# Fitting a minibinder to a META domain protein

The target is a META domain-containing protein from Paracoccaceae: MTLRLAALAFALATLALPARADLAGEVPQVLRLQWSLAEVDGQPAGYPATFSLGDDGRISGQAPCNRYFGGVDGTLPDFRPTGLGATRMACDQLAQEQAYLTLLQGADRLTWSDCELHISGAGHFLVFRRPLD

The starting binder, 87 residues long, is the first lead: MRIEFQDEELEEEFRRVRPDVEEAEREFAEVRARLLRGIEASFPDGSELLLYLLDGEPYDALETPEGERFFFLYDEDTDTYLLVGSN

Folding the sequences together gives this model.
């Protein structure tokens, strides 16, 4: 007779919560625009998403299903999200949303021009463009 | 729906925000059900049930309007939120 204990895992490890951090330095005003995701790893994005940096140095945006937000470590172009949070609504594109947020969470660099914003890290590259009129 | 606590210190911190845990359990159940249906939902006090990615791992969190966060692991088999951290 083999008795298996109930799968209630007792987690003794303290959850290591990221410090609440803001990007150092002044945030260029152009980054406050709602930049629209255009490409992921050289391919057209298959889903909508937006990205902004507020003047407080924090991320905000709209993912396919949910609003998202988070803190950032670094001074541009060094750019490392410290923890992304999102609202919890289900929708048909939730798997794409989770993939997007995972890619963004792995970033370590942000650069921009007048027309494009580039975020990269962990072997991935995101291209955003200004919203059209 | 059940809310359980990893330790007494976390329970005391949560009870500062939600003194009546049985009422909180009912509120969590309603908010979660609406969110799973794709309907926007928040708690009566303006708190939200959110997802956070921490080191690539997803956590559910209650975030108050003041920005205090309570992080949970959710067990689908027992319909239980276990409070594991806060900041």
């Amino acid at each position: 007779m083999t008795l298996r204990l109930a799968a209630l895992a007792f987690a003794l490890a303290t959850l290591a919560l990221p410090a609440r951090a803001d990007l150092a330095g002044e945030v260029p005003q152009v980054l406050r625009l709602q930049w629209s995701l255009a490409e992921v790893d050289g391919q057209p994005a298959g889903y909508p998403a937006t990205f902004s940096l507020g003047d407080d140095g924090r991320i905000s945006g709209q993912a396919p299903c949910n609003r998202y937000f988070g803190g950032v470590d670094g001074t541009l172009p060094d750019f490392r999200p410290t923890g992304l949070g999102a609202t919890r609504m289900a929708c048909d594109q939730l798997a794409q949303e989770q993939a997007y947020l995972t890619l963004l969470q792995g970033a370590d660099r942000l650069t921009w021009s007048d027309c494009e914003l580039h975020i990269s890290g962990a072997g991935h590259f995101l291209v955003f463009r200004r919203p059209l009129d | 729906m059940r809310i359980e606590f990893q330790d007494e210190e976390l329970e005391e911190e949560f009870r500062r925000v939600r003194p009546d845990v049985e009422e909180a359990e009912r509120e969590f159940a309603e908010v979660r059900a609406r969110l799973l249906r794709g309907i926007e939902a928040s708690f009566p006090d303006g708190s939200e049930l959110l997802l956070y990615l921490l080191d690539g791992e997803p956590y559910d969190a209650l975030e108050t309007p003041e920005g205090e966060r309570f992080f949970f692991l959710y067990d689908e088999d027992t319909d239980t939120y276990l409070l594991v951290g806060s900041n």

The site centers on a target strand and loop running from Leu84 to Ala90. The binder's third strand forms backbone hydrogen bonds with target Leu84 and Ala86, while its second helix and fourth strand meet target Arg88. Below, residues are the binder's unless marked as the target's. All structures and binding effects are model predictions, and experiments might disagree.

## The central strand and its surroundings

The first mutant has aspartate in place of Leu53 and alanine in place of Asn87. Leu53 pairs its backbone with target Leu84 and rests against target Leu101, while Asn87 touches target Leu17. Is affinity likely to rise or fall?

It is predicted to fall sharply, and no reliable bound arrangement emerges. A charge beside target Leu101 is a plausible cause, though either substitution could be responsible.

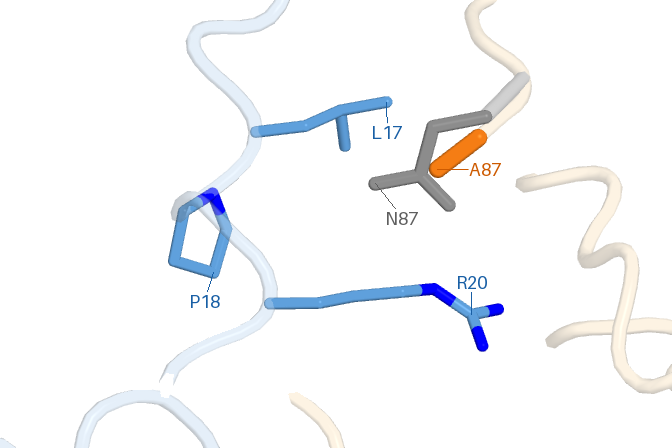
Alanine (orange) in place of Asn87 (gray), overlaid on the lead's pose beside target Leu17, Pro18 and Arg20 (blue). Here and below, any dashes link polar atoms that lie close in one sampled model; the discussion ignores those that don't recur across predictions.

Next come alanine in place of Gly38, a loop residue grazing target Met89 and Ala90, and asparagine in place of Asp60, which forms a salt bridge with target Arg88. Is this a downgrade from the current lead?

Yes, a large predicted downgrade, with no dependable placement on the target. Asparagine keeps aspartate's size but lacks its charge, so losing the salt bridge may contribute.

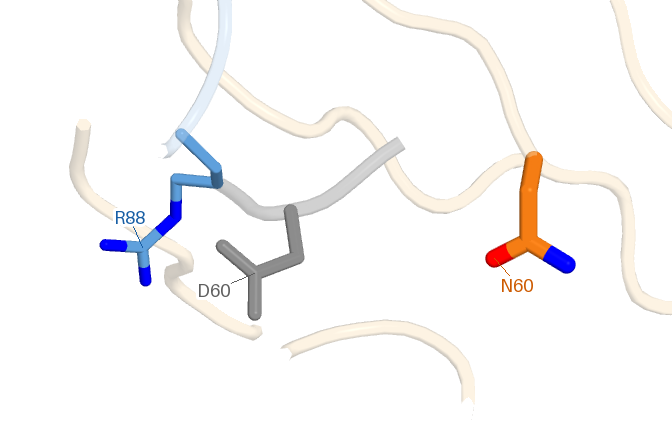
Asparagine in place of Asp60, overlaid beside target Arg88.

Another mutant has aspartate in place of Gly38 and arginine in place of Glu68, which lightly brushes target Arg20. Does the pair impair binding?

Yes, predicted binding is impaired, and the docking becomes uncertain. Such faint original contacts do not explain the loss.

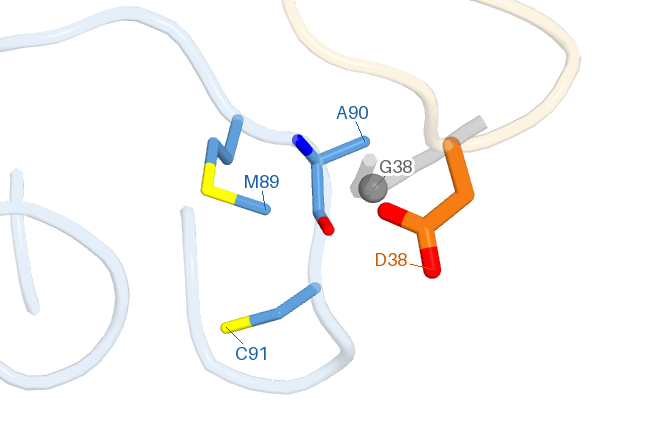
Aspartate in place of Gly38, with target Met89, Ala90 and Cys91.

What is the likely effect of methionine in place of Gly38 with tryptophan in place of Gly67, whose backbone hydrogen-bonds to target Arg20?

A large loss is predicted, leaving no convincing complex. Either glycine may permit a backbone shape or close approach that larger residues cannot manage.

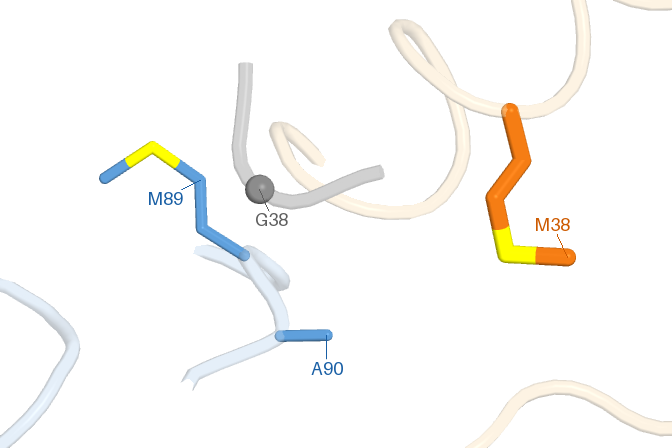
Methionine in place of Gly38, overlaid beside target Met89 and Ala90.

Leu50, on the third strand, lies against target Phe69, Ala86 and Thr87, while Arg69 touches the like-charged target Arg20. Is binding preserved with tryptophan in place of Leu50 and glutamine in place of Arg69?

No, modelled binding is greatly reduced, and the binder finds no clear position. Tryptophan may crowd the strand enough to outweigh any relief of charge repulsion.

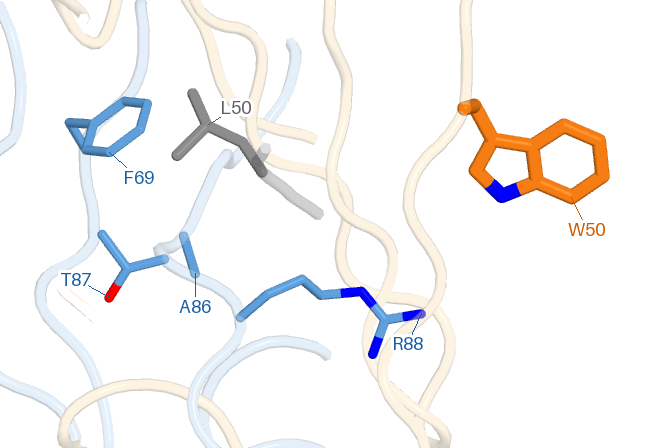
Tryptophan in place of Leu50, overlaid beside target Phe69, Ala86, Thr87 and Arg88.

On the fourth strand, take methionine in place of Tyr59, which contacts target Leu15, and glutamine in place of Asp60, the partner of target Arg88. Should this mutant gain or lose affinity?

It is expected to lose a great deal, and its contacts cannot be assigned reliably. Neutralizing Asp60 is again a suspect, although the missing aromatic ring may also matter.

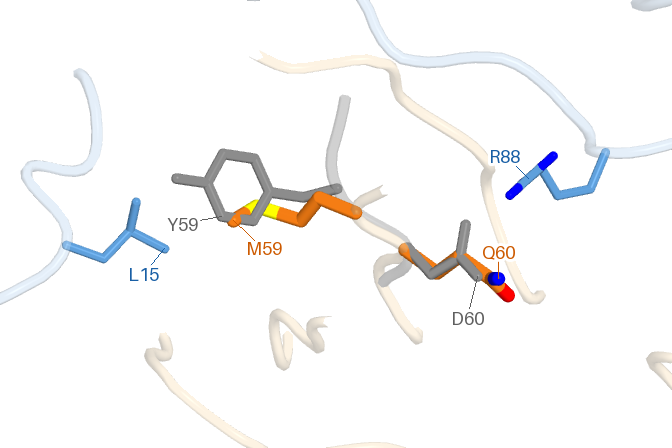
Methionine in place of Tyr59 and glutamine in place of Asp60, overlaid beside target Leu15 and Arg88.

Would arginine in place of Leu50 alone, facing target Phe69, Ala86 and Thr87, count as a downgrade?

Yes, the prediction is a severe downgrade, without a trustworthy complex. A long, positive side chain probably suits neither this largely nonpolar patch nor the nearby target Arg88.

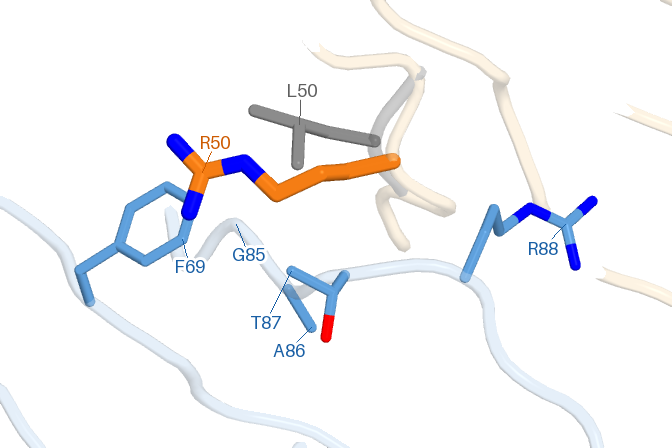
Arginine in place of Leu50, overlaid beside target Phe69 and Gly85 through Arg88.

## The rim and the second helix

Consider proline in place of Glu8, a first-helix residue with no lasting target contact, and threonine in place of Ile39, a loop residue skimming target Met89. Does this impair binding?

No, it improves predicted binding, and both substitutions enter the current lead. Pro8 makes no lasting contact either, Thr39 still skims target Met89, and Gly67 loses its hydrogen bond to target Arg20. The contacts do not explain the gain, which might arise within the binder's own fold.

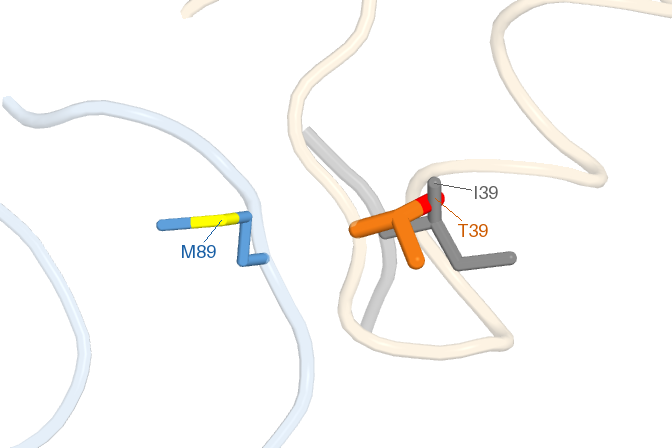
Threonine in place of Ile39, with target Met89.

Phe71, on the fifth strand, leans on target Leu17. What is the likely effect of tyrosine in place of Phe71?

No real change is predicted, so the current lead keeps phenylalanine. Tyr71 has no consistent target contact, suggesting that this peripheral packing contributes little.

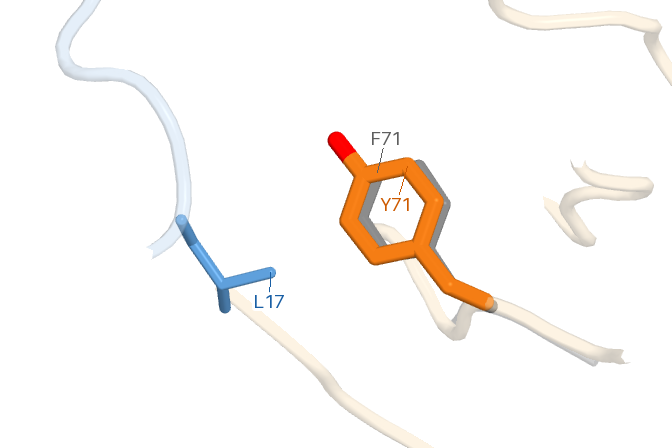
Tyrosine in place of Phe71, with target Leu17.

In the second helix, Leu35 touches target Arg88 and Met89 and shares a backbone hydrogen bond with target Ala90. On the third strand, Glu48 forms a salt bridge with target Arg67. Is binding preserved with tyrosine in place of Leu35 and alanine in place of Glu48?

It is preserved and improved in the prediction, and this mutant becomes the current lead. Tyr35 keeps the old contacts and adds packing against target Ala90 and Leu94, while Ala48 gives up the salt bridge. Nearby, Glu40 takes over from Leu50 against target Thr87, and Leu49 meets target Arg88. The ring's broader coverage plausibly drives the gain, but neither substitution is tested alone.

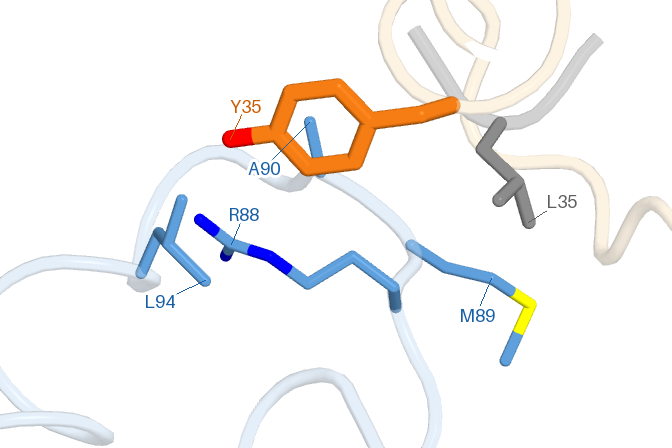
Tyrosine in place of Leu35, with target Arg88, Met89, Ala90 and Leu94.

## The paired strands and target Arg88

Leu53 now contacts target Gln105 as well as target Leu84 and Leu101, and Leu36 just reaches target Ala90. Is affinity likely to rise or fall with alanine in place of Leu36 and glutamate in place of Leu53?

Computed affinity falls steeply, and no credible docking remains. This echoes the aspartate mutant and suggests that position 53 dislikes negative charge, though both mutants carry a second substitution.

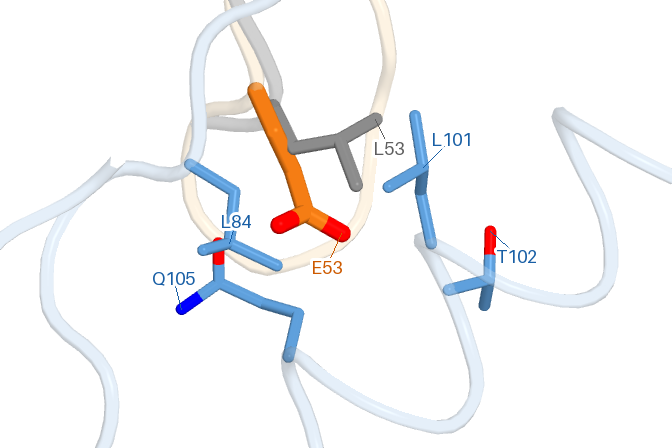
Glutamate in place of Leu53, overlaid beside target Leu84, Leu101, Thr102 and Gln105.

In the current lead, Leu50 only grazes target Phe69 and Ala86 through Arg88. Should tyrosine in place of Leu50 be considered a downgrade?

Yes, a major predicted downgrade, with the binder's placement unresolved. Light contact need not mean spare room: tyrosine, like tryptophan and arginine, may simply be too large here.

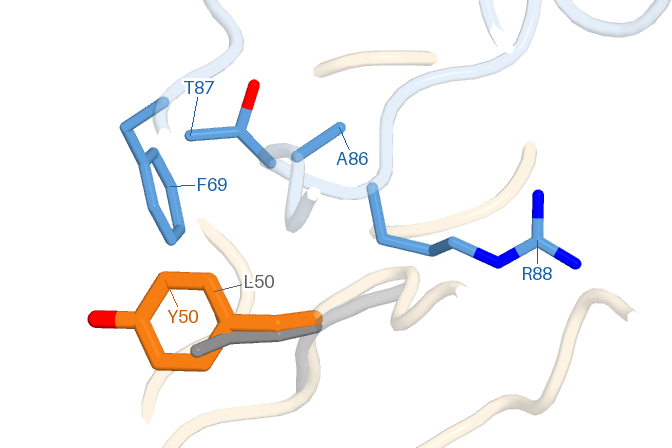
Tyrosine in place of Leu50, overlaid beside target Phe69, Ala86, Thr87 and Arg88.

Does serine in place of Asp60, the salt-bridge partner of target Arg88, impair binding on its own?

Yes, predicted binding is badly impaired, and no well-defined complex appears. This isolates position 60. Serine, asparagine and glutamine all lack the negative charge, so the salt bridge is probably what matters.

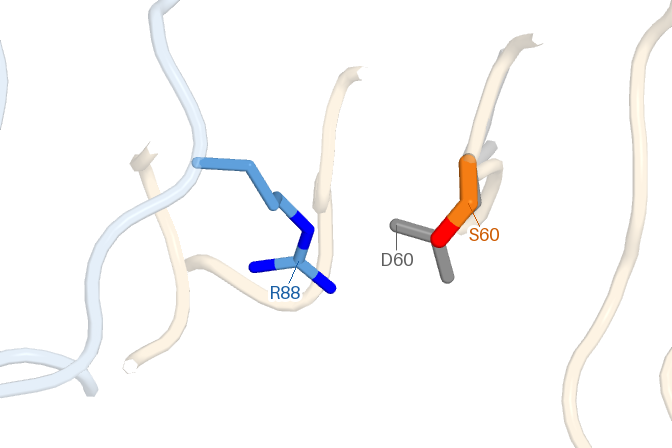
Serine in place of Asp60, overlaid beside target Arg88.

Tyr35 covers target Arg88 through Ala90 and Leu94, while Leu53 lies against target Leu101 and Gln105. What is the likely effect of histidine in place of Tyr35 with threonine in place of Leu53?

A large loss is expected. Both positions keep their backbone hydrogen bonds, but His35 packs only against target Arg88, and Thr53 loses the leucine's packing. The binder shifts, restoring Leu50's original contacts and breaking those of Glu40 and Leu49. Backbone pairing apparently needs support from larger, less polar side chains at one or both positions.

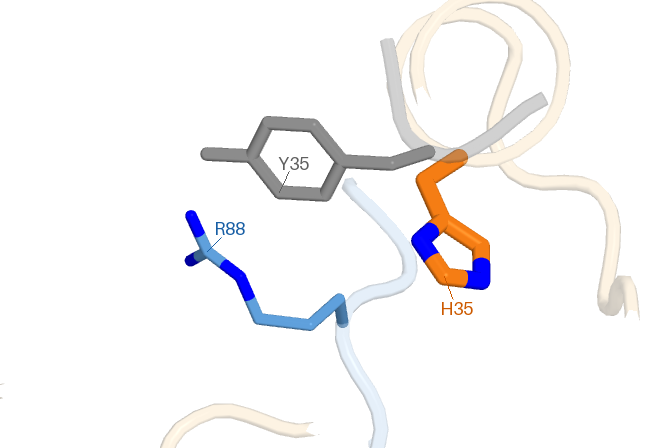
Histidine in place of Tyr35, with target Arg88 and the earlier binder overlaid on the new pose.

Tyr52 sits against target Phe69 and Gly85, next to Leu53's backbone bond with target Leu84. Is binding preserved with proline in place of Tyr52 and phenylalanine in place of Leu53?

No, computed binding is much reduced, with no reliable contacts to inspect. Proline lacks a backbone NH and may distort the strand, or phenylalanine may fit poorly.

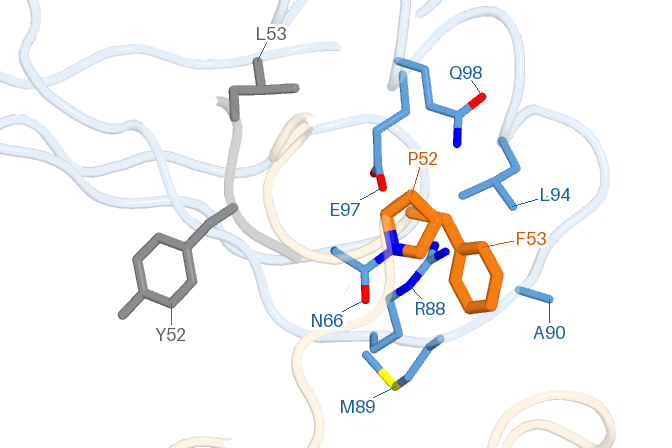
Proline in place of Tyr52 and phenylalanine in place of Leu53, overlaid with target residues including Asn66, Arg88, Leu94 and Gln98.

Leu51 pairs its backbone with target Ala86 and touches target Arg88. Is a mutant with phenylalanine in place of Leu51 likely to gain or lose affinity?

It is predicted to gain, and it becomes the current lead. Phe51 retains both interactions and adds packing against target Ala86, Gln98 and Leu101. Leu53 reaches target Thr102 and the Gly56 backbone hydrogen-bonds to target Gln105, while Glu40 leaves target Thr87. The ring probably fills space between the target's strand and helix.

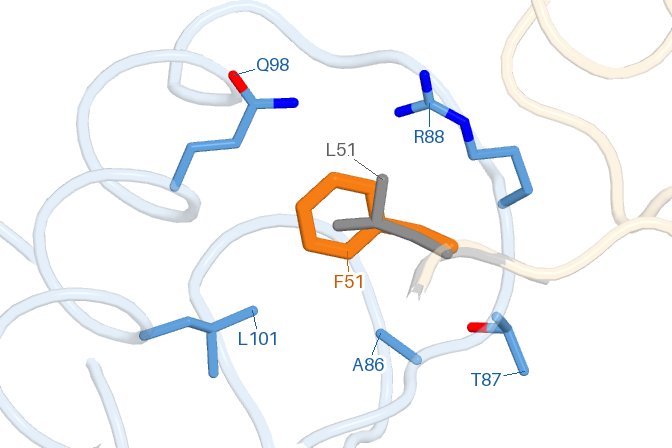
Phenylalanine in place of Leu51, with target Ala86, Arg88, Gln98 and Leu101 and the earlier binder overlaid on the new pose.

## The whole interface

The best design carries Pro8, Thr39, Tyr35, Ala48 and Phe51, and is predicted to bind far better than the start: MRIEFQDPELEEEFRRVRPDVEEAEREFAEVRARYLRGTEASFPDGSALLFYLLDGEPYDALETPEGERFFFLYDEDTDTYLLVGSN

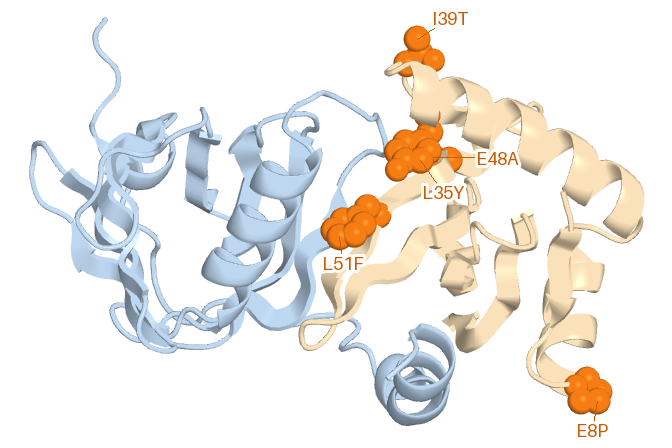
The final complex, with the target pale blue, the binder pale orange and the substituted side chains as orange spheres.

The predictions favor a binder strand whose backbone pairs with target Leu84 and Ala86, carrying phenylalanine at 51 and leucine at 53 toward the target helix, and tyrosine at 52 toward target Phe69. Around target Arg88, they favor negatively charged aspartate at 60 and, on evidence from paired substitutions, tyrosine at 35. The Glu48 salt bridge and Phe71 packing appear dispensable.

They disfavor neutralizing Asp60 or enlarging Leu50. Less certainly, because these substitutions never come alone, they also disfavor acidic, small polar or aromatic residues at 53, proline at 52, and replacing Gly38.